# Designing an antibody Fv against a bacterial DUF433 domain-containing protein

Target sequence: MESLLQRITIDPDICHGKPTIRGLRYPVENMLELLASGMTIDELIVDYPDLEKEDFLACLEYAAKLTQIKSIYKFAS

Starting design: VH: EVQLVESGGGLIQPGGSLRLSCAASGLTISKYNMSWVRQAPGKGLEWVSVLWGSGNTYYAGSVKGRFTISRDNSKNTLYLQMNSLRAEDTAVYYCARTKGASQLIVWGQGTTVTVSS VL: DIQMTQSPSSLSASVGDRVTITCRASQSVSMFFNWYQQKPGKAPKLLIYAADSLQSGVPSRFSGSGSGTDFTLTISSLQPEDFATYYCQQYSSSGTLTFGPGTKVDIK

The two are predicted to dock like this:
Amino acid sequence: MESLLQRITIDPDICHGKPTIRGLRYPVENMLELLASGMTIDELIVDYPDLEKEDFLACLEYAAKLTQIKSIYKFAS
Amino acid sequence: EVQLVESGGGLIQPGGSLRLSCAASGLTISKYNMSWVRQAPGKGLEWVSVLWGSGNTYYAGSVKGRFTISRDNSKNTLYLQMNSLRAEDTAVYYCARTKGASQLIVWGQGTTVTVSS
Amino acid sequence: DIQMTQSPSSLSASVGDRVTITCRASQSVSMFFNWYQQKPGKAPKLLIYAADSLQSGVPSRFSGSGSGTDFTLTISSLQPEDFATYYCQQYSSSGTLTFGPGTKVDIK
Repeated sequence: MESLLQRITIDPDICHGKPTIRGLRYPVENMLELLASGMTIDELIVDYPDLEKEDFLACLEYAAKLTQIKSIYKFAS
Repeated sequence: EVQLVESGGGLIQPGGSLRLSCAASGLTISKYNMSWVRQAPGKGLEWVSVLWGSGNTYYAGSVKGRFTISRDNSKNTLYLQMNSLRAEDTAVYYCARTKGASQLIVWGQGTTVTVSS
Repeated sequence: DIQMTQSPSSLSASVGDRVTITCRASQSVSMFFNWYQQKPGKAPKLLIYAADSLQSGVPSRFSGSGSGTDFTLTISSLQPEDFATYYCQQYSSSGTLTFGPGTKVDIK
């Protein structure tokens, strides 16, 4: 079973190299901010019909990985 | 082809109430986030309120507790109930379709509210 | 909470001029930063979203840039139809929106 992280792309020619969804001009940070504002994935798919539920879950998995790296570093002493 | 038409504006005394309507055609209001934005005469734009497709509502601090955003899905119409009106509420009121949280991509032509004694 | 300023408040320019309008937020703001154009007697029109992305149907002479507290709208070669008032707008994660006070662009 493939990780949803495979949906996250980093291309210097797309959105200045920020993480994006499947090579589309959707920065992960923008999608995370929409979720954090309280929009549901069902609402977001209506406004962004070229995205799907797994894309938003991929953004969340990406963010969760980033917090684990920070936590490990801070407690290494 | 998408149209938003505001109505219900008029002259009202301070302390009074008005309900604005925004009738939509070419889109189903309940599917989208919808906002009210106002503009006082000779002044800039001021966001007032948003109603999300989910039913969540948010208000600018200047109107919170006095204004209520709502919709009637059977009439495909957005409403703004304005209570305890003040002179500073005098403005043209626009309704707008909001893409995502912030992008006001479709606007009506506005309805004028004047609060004056 | 977040105060927005725009500079200049008004300007006069000739057709063909490069025009730069700046917007500053009192605190670092969301990347959902937008620019609108409003002509007299008309409703506003979205030009730029996400700080630097052009809305569909907007001419390529319009561009946006910036991050954090400082954002810029540039018109590379002013055209007669560009005489309008321009507003920046930010989105707060608390669910609120704030517009800047506007910049009026007049023909010289």

The site comprises helical residues E29, N30, E33, L34, A36, S37, E43, V46 and D47, and loop residues H16, K18, G38, M39, T40 and Y48. Binder residues carry H: (heavy chain) or L: (light chain), numbered sequentially along each chain; unprefixed residues are the target's. All structures and binding outcomes here are computed predictions, not measurements.

Each mutant is built on, and compared with, the incumbent, the best design so far.

## H:W52Y + H:Y58H + L:F91 in place of L:Y91

H:W52 lies against S37, G38 and M39, H:Y58 grazes S37, and L:Y91 hydrogen-bonds to it. What does exchanging these rings through H:W52Y + H:Y58H + L:Y91F do?

Result: The mutant scores far above the starting design and becomes the incumbent. H:Y52 keeps the packing and hydrogen-bonds to S37, H:H58 bonds to the S37 backbone, and L:F91 settles against E33, L34 and S37. Polar and nonpolar groups seem better distributed around S37, though no single replacement can be credited.

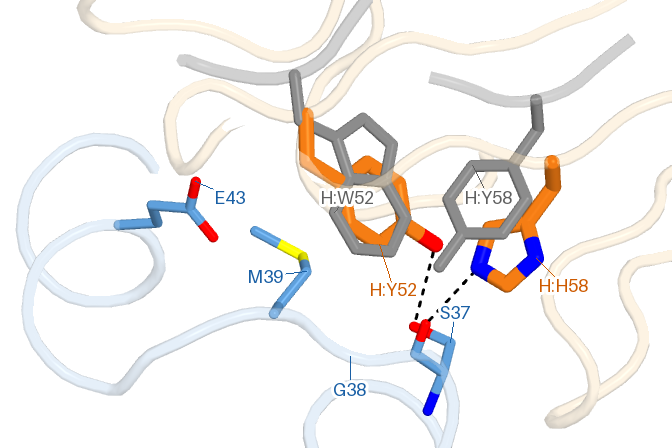
H:W52Y + H:Y58H near S37, G38, M39 and E43, with old side chains gray, new ones orange and target residues blue. Only one of the repeated predictions is pictured each time, with dashes for its possible hydrogen bonds; the text goes by what most predictions agree on, which may be fewer bonds.

## L:F32H

L:F32, in CDR-L1, rests on N30 and L34. How does a smaller, polar ring fare?

Result: It scores above the incumbent and is carried forward. Histidine keeps both contacts, adds E33 and hydrogen-bonds to the N30 backbone, which phenylalanine's ring cannot do. That added polarity probably explains the gain.

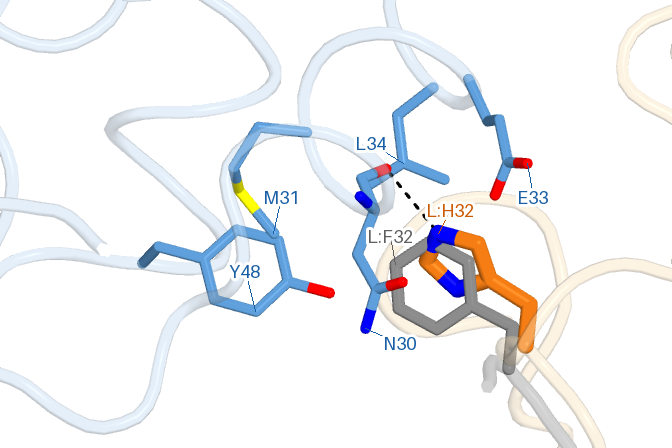
L:F32H near target N30, M31, E33, L34 and Y48.

## H:Y52I

H:Y52, in CDR-H2, hydrogen-bonds to S37 and covers S37 through M39. Can isoleucine stand in?

Result: The mutant scores far below the incumbent. Isoleucine packs only against M39, and neighboring H:G53 and H:S54 each lose a bond to E43. Tyrosine's reach and flat face appear to brace this loop.

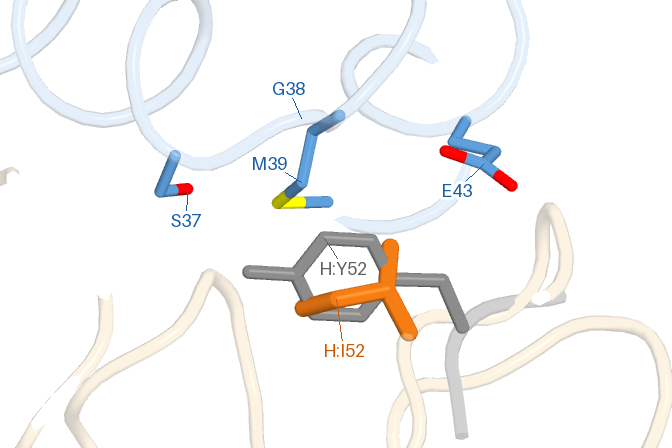
H:Y52I near S37, G38, M39 and E43.

## H:S54G + L:M31L

H:S54 bonds to E43 through both backbone and side chain, while L:M31 skims K18, E29 and N30. What follows from glycine and leucine here?

Result: The mutant scores about level with the incumbent, which stays. The serine's side-chain bond and the H:G53 bond to E43 vanish, but H:G54 keeps its backbone bond and leucine remains peripheral. The hydroxyl seems dispensable.

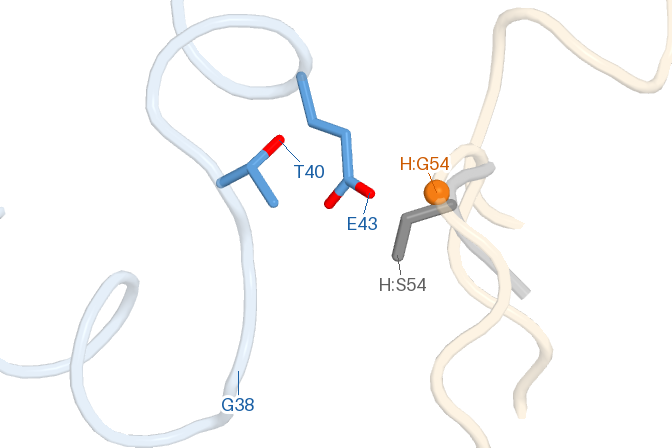
H:S54G near G38, T40 and E43.

## L:M31W + L:H32F + L:F91Y

L:M31 is peripheral, L:H32 bonds to the N30 backbone, and L:F91 meets E33, L34 and S37. What happens with tryptophan at the first position and the starting residues at the others?

Result: This combination scores below the incumbent. Tryptophan bonds to the R25 backbone and gains a broad surface including Y26, P27 and Y48. However, the histidine's bond disappears, L:Y91 trades its packing for a bond to S37, and L:S93 loses E33 and S37. Peripheral gains apparently cannot offset central losses.

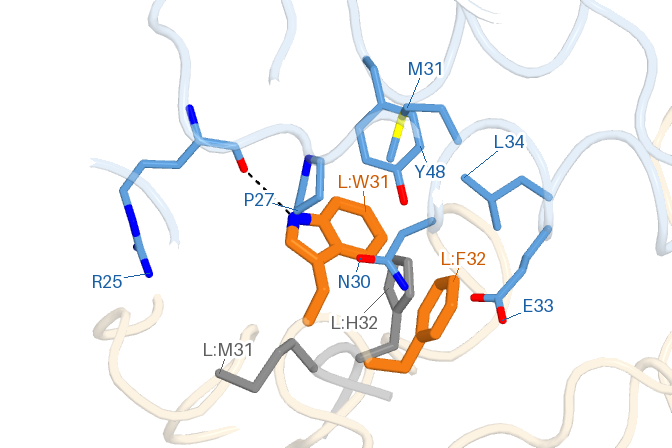
L:M31W + L:H32F near target R25, P27, N30, M31, E33, L34 and Y48, with the old binder laid onto the new pose.

## H:G53Y + L:S93N

H:G53 bonds to E43 through its backbone; L:S93 touches E33 and shares a backbone hydrogen bond with S37. Is there room for larger residues?

Result: The pair scores far below the incumbent. Tyrosine keeps the E43 bond and leans on D42 and E43, but L:N93 loses the S37 bond and L:F91 leaves E33. Asparagine may unsettle CDR-L3, though either replacement could be responsible.

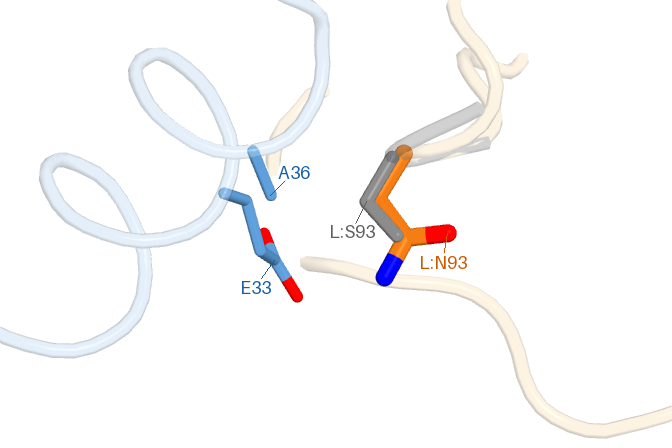
L:S93N near E33 and A36.

## H:R97S + L:S30D

H:R97, in CDR-H3, forms a salt bridge with D47, and L:S30 brushes E33. How do these charge changes play out?

Result: The mutant scores far below the incumbent, with no reliable pose. Removing a positive charge and adding a negative one plausibly suits this acidic site poorly.

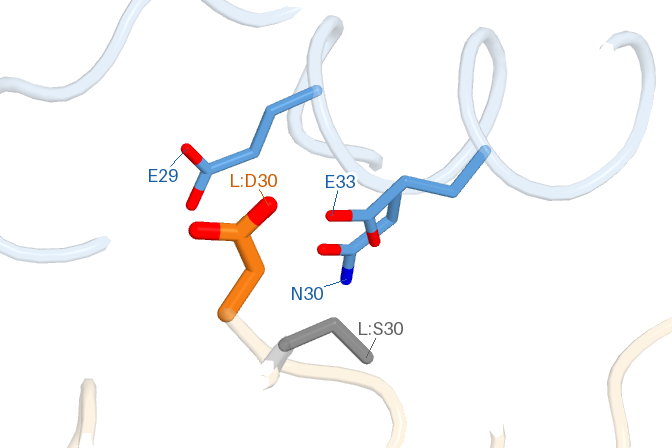
L:S30D near E29, N30 and E33, with the mutant laid onto the earlier pose.

## H:Y52D + L:S93E + L:G95S

H:Y52 and L:S93 both bond to S37, which L:G95 only grazes. What do two acids and a serine bring?

Result: They score far below the incumbent, and the model cannot place the binder confidently. Losing the ring and adding carboxylates near E33 and E43 are both plausible causes.

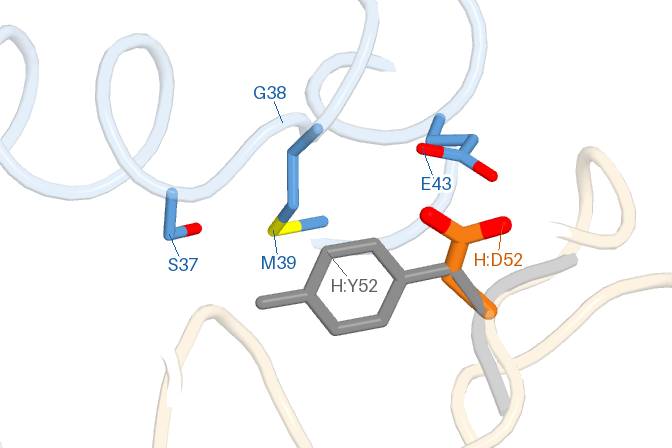
H:Y52D near S37, G38, M39 and E43, with the mutant laid onto the earlier pose.

## L:S30D + L:S93N

L:S30 brushes E33, while L:S93 contacts E33 and the S37 backbone. How do these replacements behave together?

Result: Together they score far below the incumbent. Aspartate finds a salt bridge with K18, but L:N93 again lacks the S37 bond, L:H32 leaves E33 and L:F91 leaves L34. The light chain seems to shift off its central contacts.

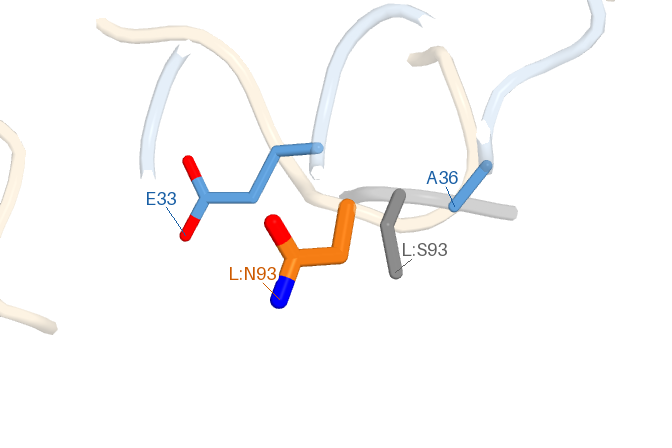
L:S93N beside E33 and A36.

## L:M31V

L:M31 only skims K18, E29 and N30. Does a short, branched side chain make a difference?

Result: Valine scores below the incumbent, despite resting against N30. The contacts do not explain the drop.

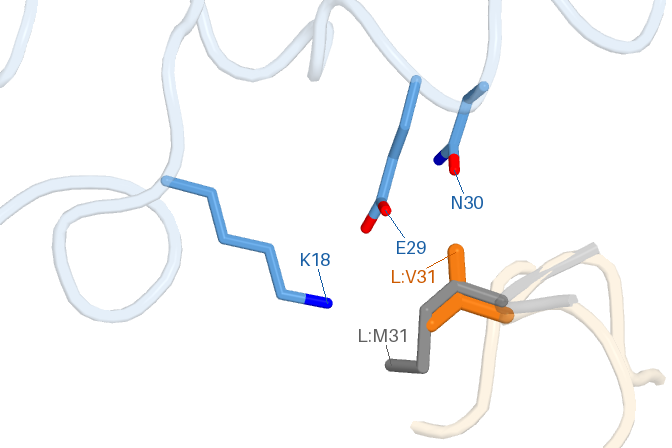
L:M31V near K18, E29 and N30.

## H:Y52H + L:F91Y

H:Y52 covers S37 through M39, and L:F91 lies on E33, L34 and S37. Can related rings do these jobs?

Result: The mutant scores far below the incumbent. Both new rings make only glancing contact, and L:S93 loses its S37 bond. Histidine may be too short, and tyrosine's hydroxyl may fit poorly by L34.

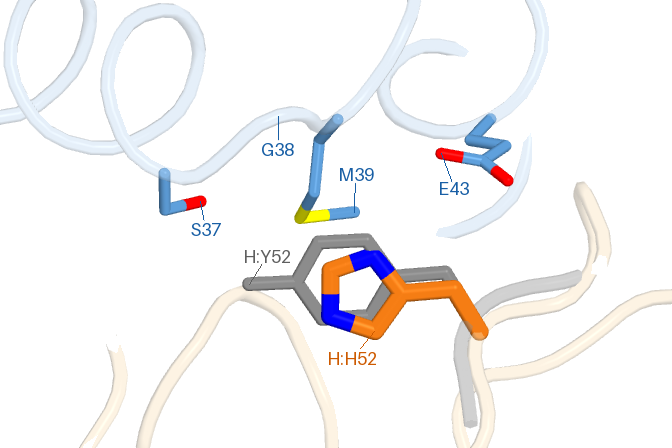
H:Y52H near S37, G38, M39 and E43.

## L:S30T + L:H32Y + L:S93L

L:S30, L:H32 and L:S93 all border E33, and the last two bond to the backbones of N30 and S37, respectively. What does enlarging all three do?

Result: The trio scores far below the incumbent. Threonine gains E33 and tyrosine keeps the N30 bond, but tyrosine leaves E33, leucine loses the S37 bond, and L:F91 loses E33 and L34. Crowding is a likely cause.

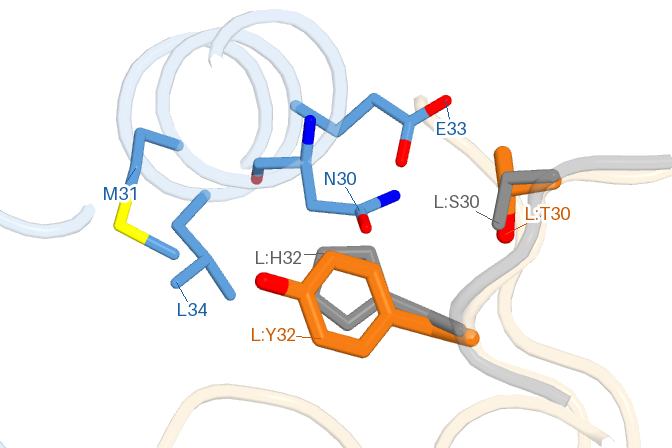
L:H32Y + L:S30T near target N30, M31, E33 and L34.

## H:G53M + H:G100I + L:S93Y

These three small residues make backbone bonds to E43, D47 and S37, respectively. How do bulky side chains fare?

Result: The mutant scores far below the incumbent and yields no trustworthy pose. Bulk may obstruct the close approach that backbone bonds require.

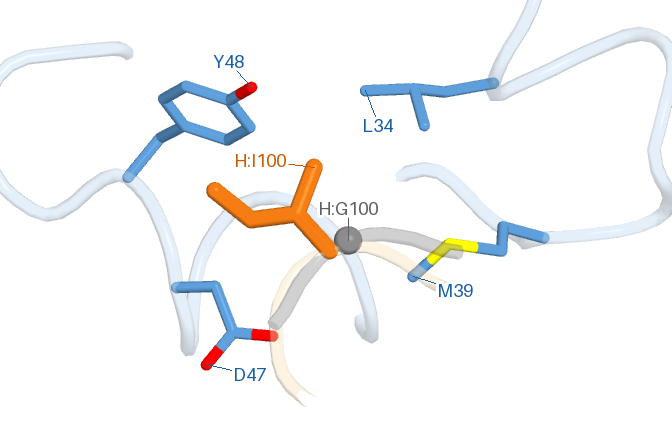
H:G100I near L34, M39, D47 and Y48.

## H:N56L + L:S30N

H:N56 lightly touches G38, as L:S30 does E33. What do leucine and asparagine change?

Result: The pair scores above the incumbent and takes its place. Leucine rests on G38 and asparagine on E33, although H:Y52 loses its packing against S37. Both may fill out the interface's edges without adding charge; their separate shares are unknown.

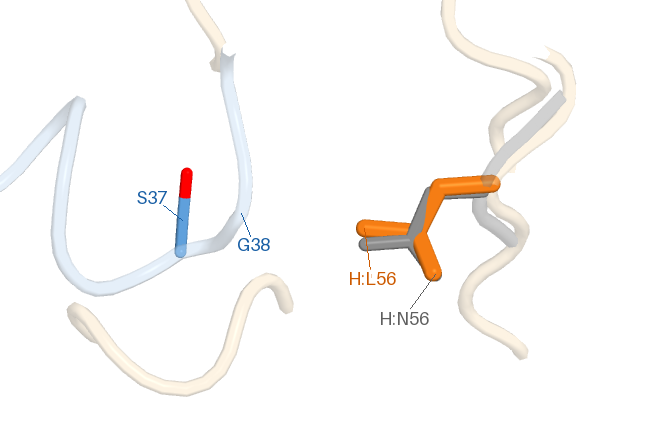
H:N56L near S37 and G38.

## L:M31R

L:M31 still skims K18, E29 and N30. Does a positive charge suit this spot?

Result: Arginine scores far below the incumbent. It forms no salt bridge and merely grazes P49, while L:F91 loses L34. The pose appears to shift, so a generally acidic site need not welcome a cation everywhere.

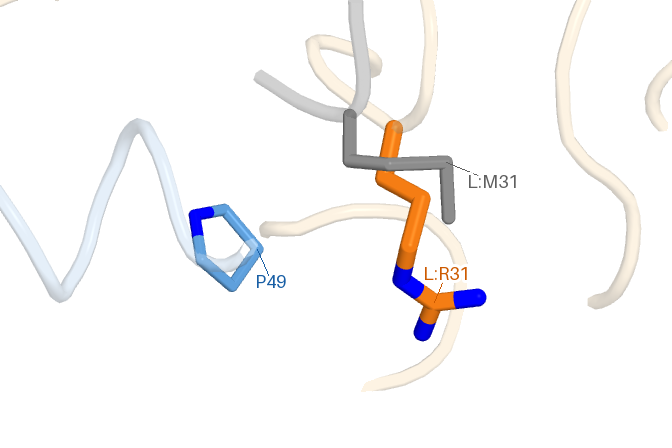
L:M31R near P49, with the old binder laid onto the new pose.

## H:Y52R + H:K99G + L:G95A

H:Y52 bonds to S37 and covers G38 and M39, H:K99 lies along D47 and Y48, and L:G95 grazes S37. What is the effect of arginine, glycine and alanine?

Result: The mutant scores far below the incumbent, without a dependable pose. Losing both the ring and the lysine probably removes too much support.

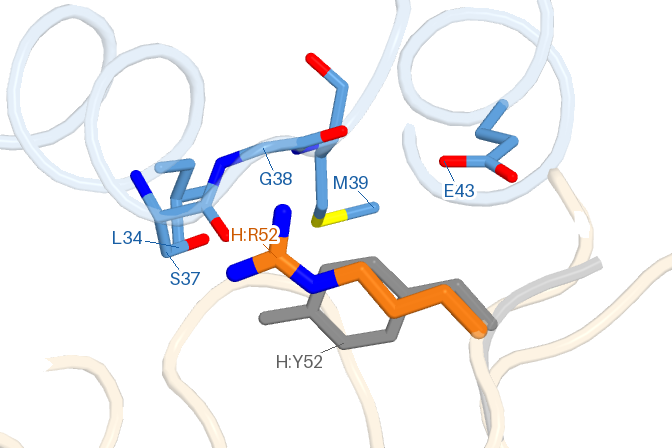
H:Y52R near L34, S37, G38, M39 and E43, with the mutant laid onto the earlier pose.

## H:G53N + L:H32N + L:F91I

H:G53 bonds to E43, L:H32 now bonds to both E33 and the N30 backbone, and L:F91 covers E33, L34 and S37. Can nonaromatic side chains serve?

Result: They score far below the incumbent, and the pose is uncertain. The two rings may be needed around L34, though replacing the glycine could also contribute.

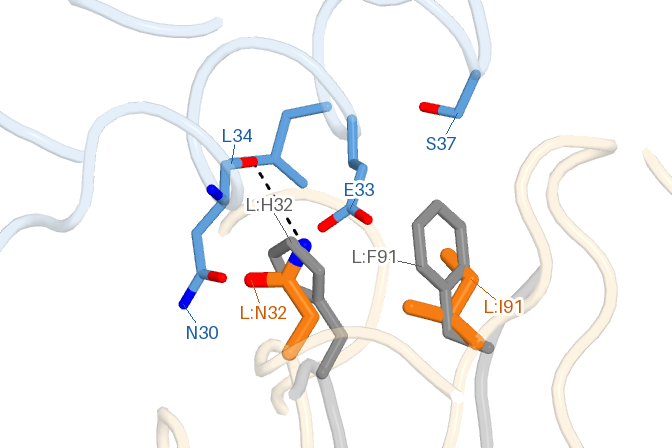
L:H32N + L:F91I near N30, E33, L34 and S37.

## H:K31Q + H:G100W + H:A101V

H:K31 brushes V46, H:G100 bonds to D47, and H:A101 sits just off L34, S37 and M39. What comes of glutamine in CDR-H1 and a bulkier CDR-H3?

Result: This mutant scores far below the incumbent, with no confidently predicted placement. CDR-H3 may lack room for the added bulk.

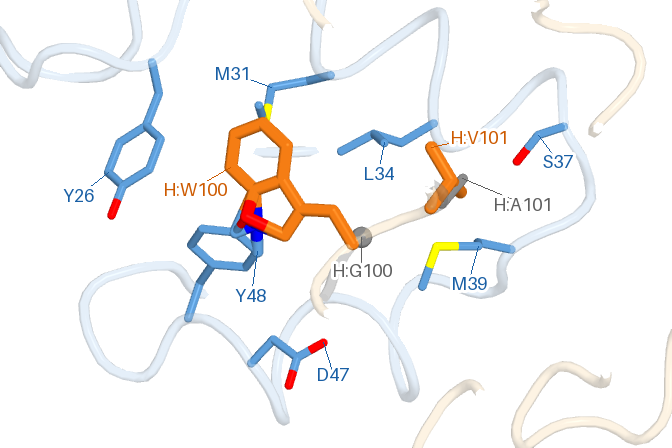
H:G100W + H:A101V near target Y26, M31, L34, S37, M39, D47 and Y48.

## The final design

The best design carries H:W52Y + H:N56L + H:Y58H + L:S30N + L:F32H + L:Y91F. It scores far above the start, with a confidently predicted interface.

Final sequence: VH: EVQLVESGGGLIQPGGSLRLSCAASGLTISKYNMSWVRQAPGKGLEWVSVLYGSGLTHYAGSVKGRFTISRDNSKNTLYLQMNSLRAEDTAVYYCARTKGASQLIVWGQGTTVTVSS VL: DIQMTQSPSSLSASVGDRVTITCRASQSVNMHFNWYQQKPGKAPKLLIYAADSLQSGVPSRFSGSGSGTDFTLTISSLQPEDFATYYCQQFSSSGTLTFGPGTKVDIK

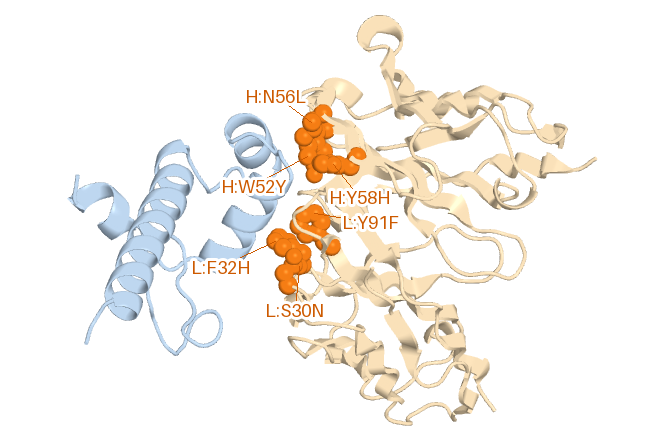
The whole final complex, with the target pale blue, the binder pale orange and side chains that differ from the start as orange spheres.

## What this target wants

The predictions favor a binder centered on S37, with hydrogen bonds from H:Y52, H:H58 and the L:S93 backbone, beside a nonpolar L:F91 ring on L34. Tyrosine at H:52 and histidine at L:32, rings that both pack and hydrogen-bond, have the clearest support from single replacements.

They also favor keeping H:R97 and H:K99 by D47, and small residues at H:53, H:100 and L:93, where backbones do the bonding, although these positions change only in combinations. Neutral H:L56 and L:N30 suit the edges, and the H:S54 hydroxyl looks optional.

The models argue against added acids near E33 and E43, bulk at the backbone contacts, and valine or arginine at L:31. New peripheral contacts are not predicted to improve binding when the central ones give way.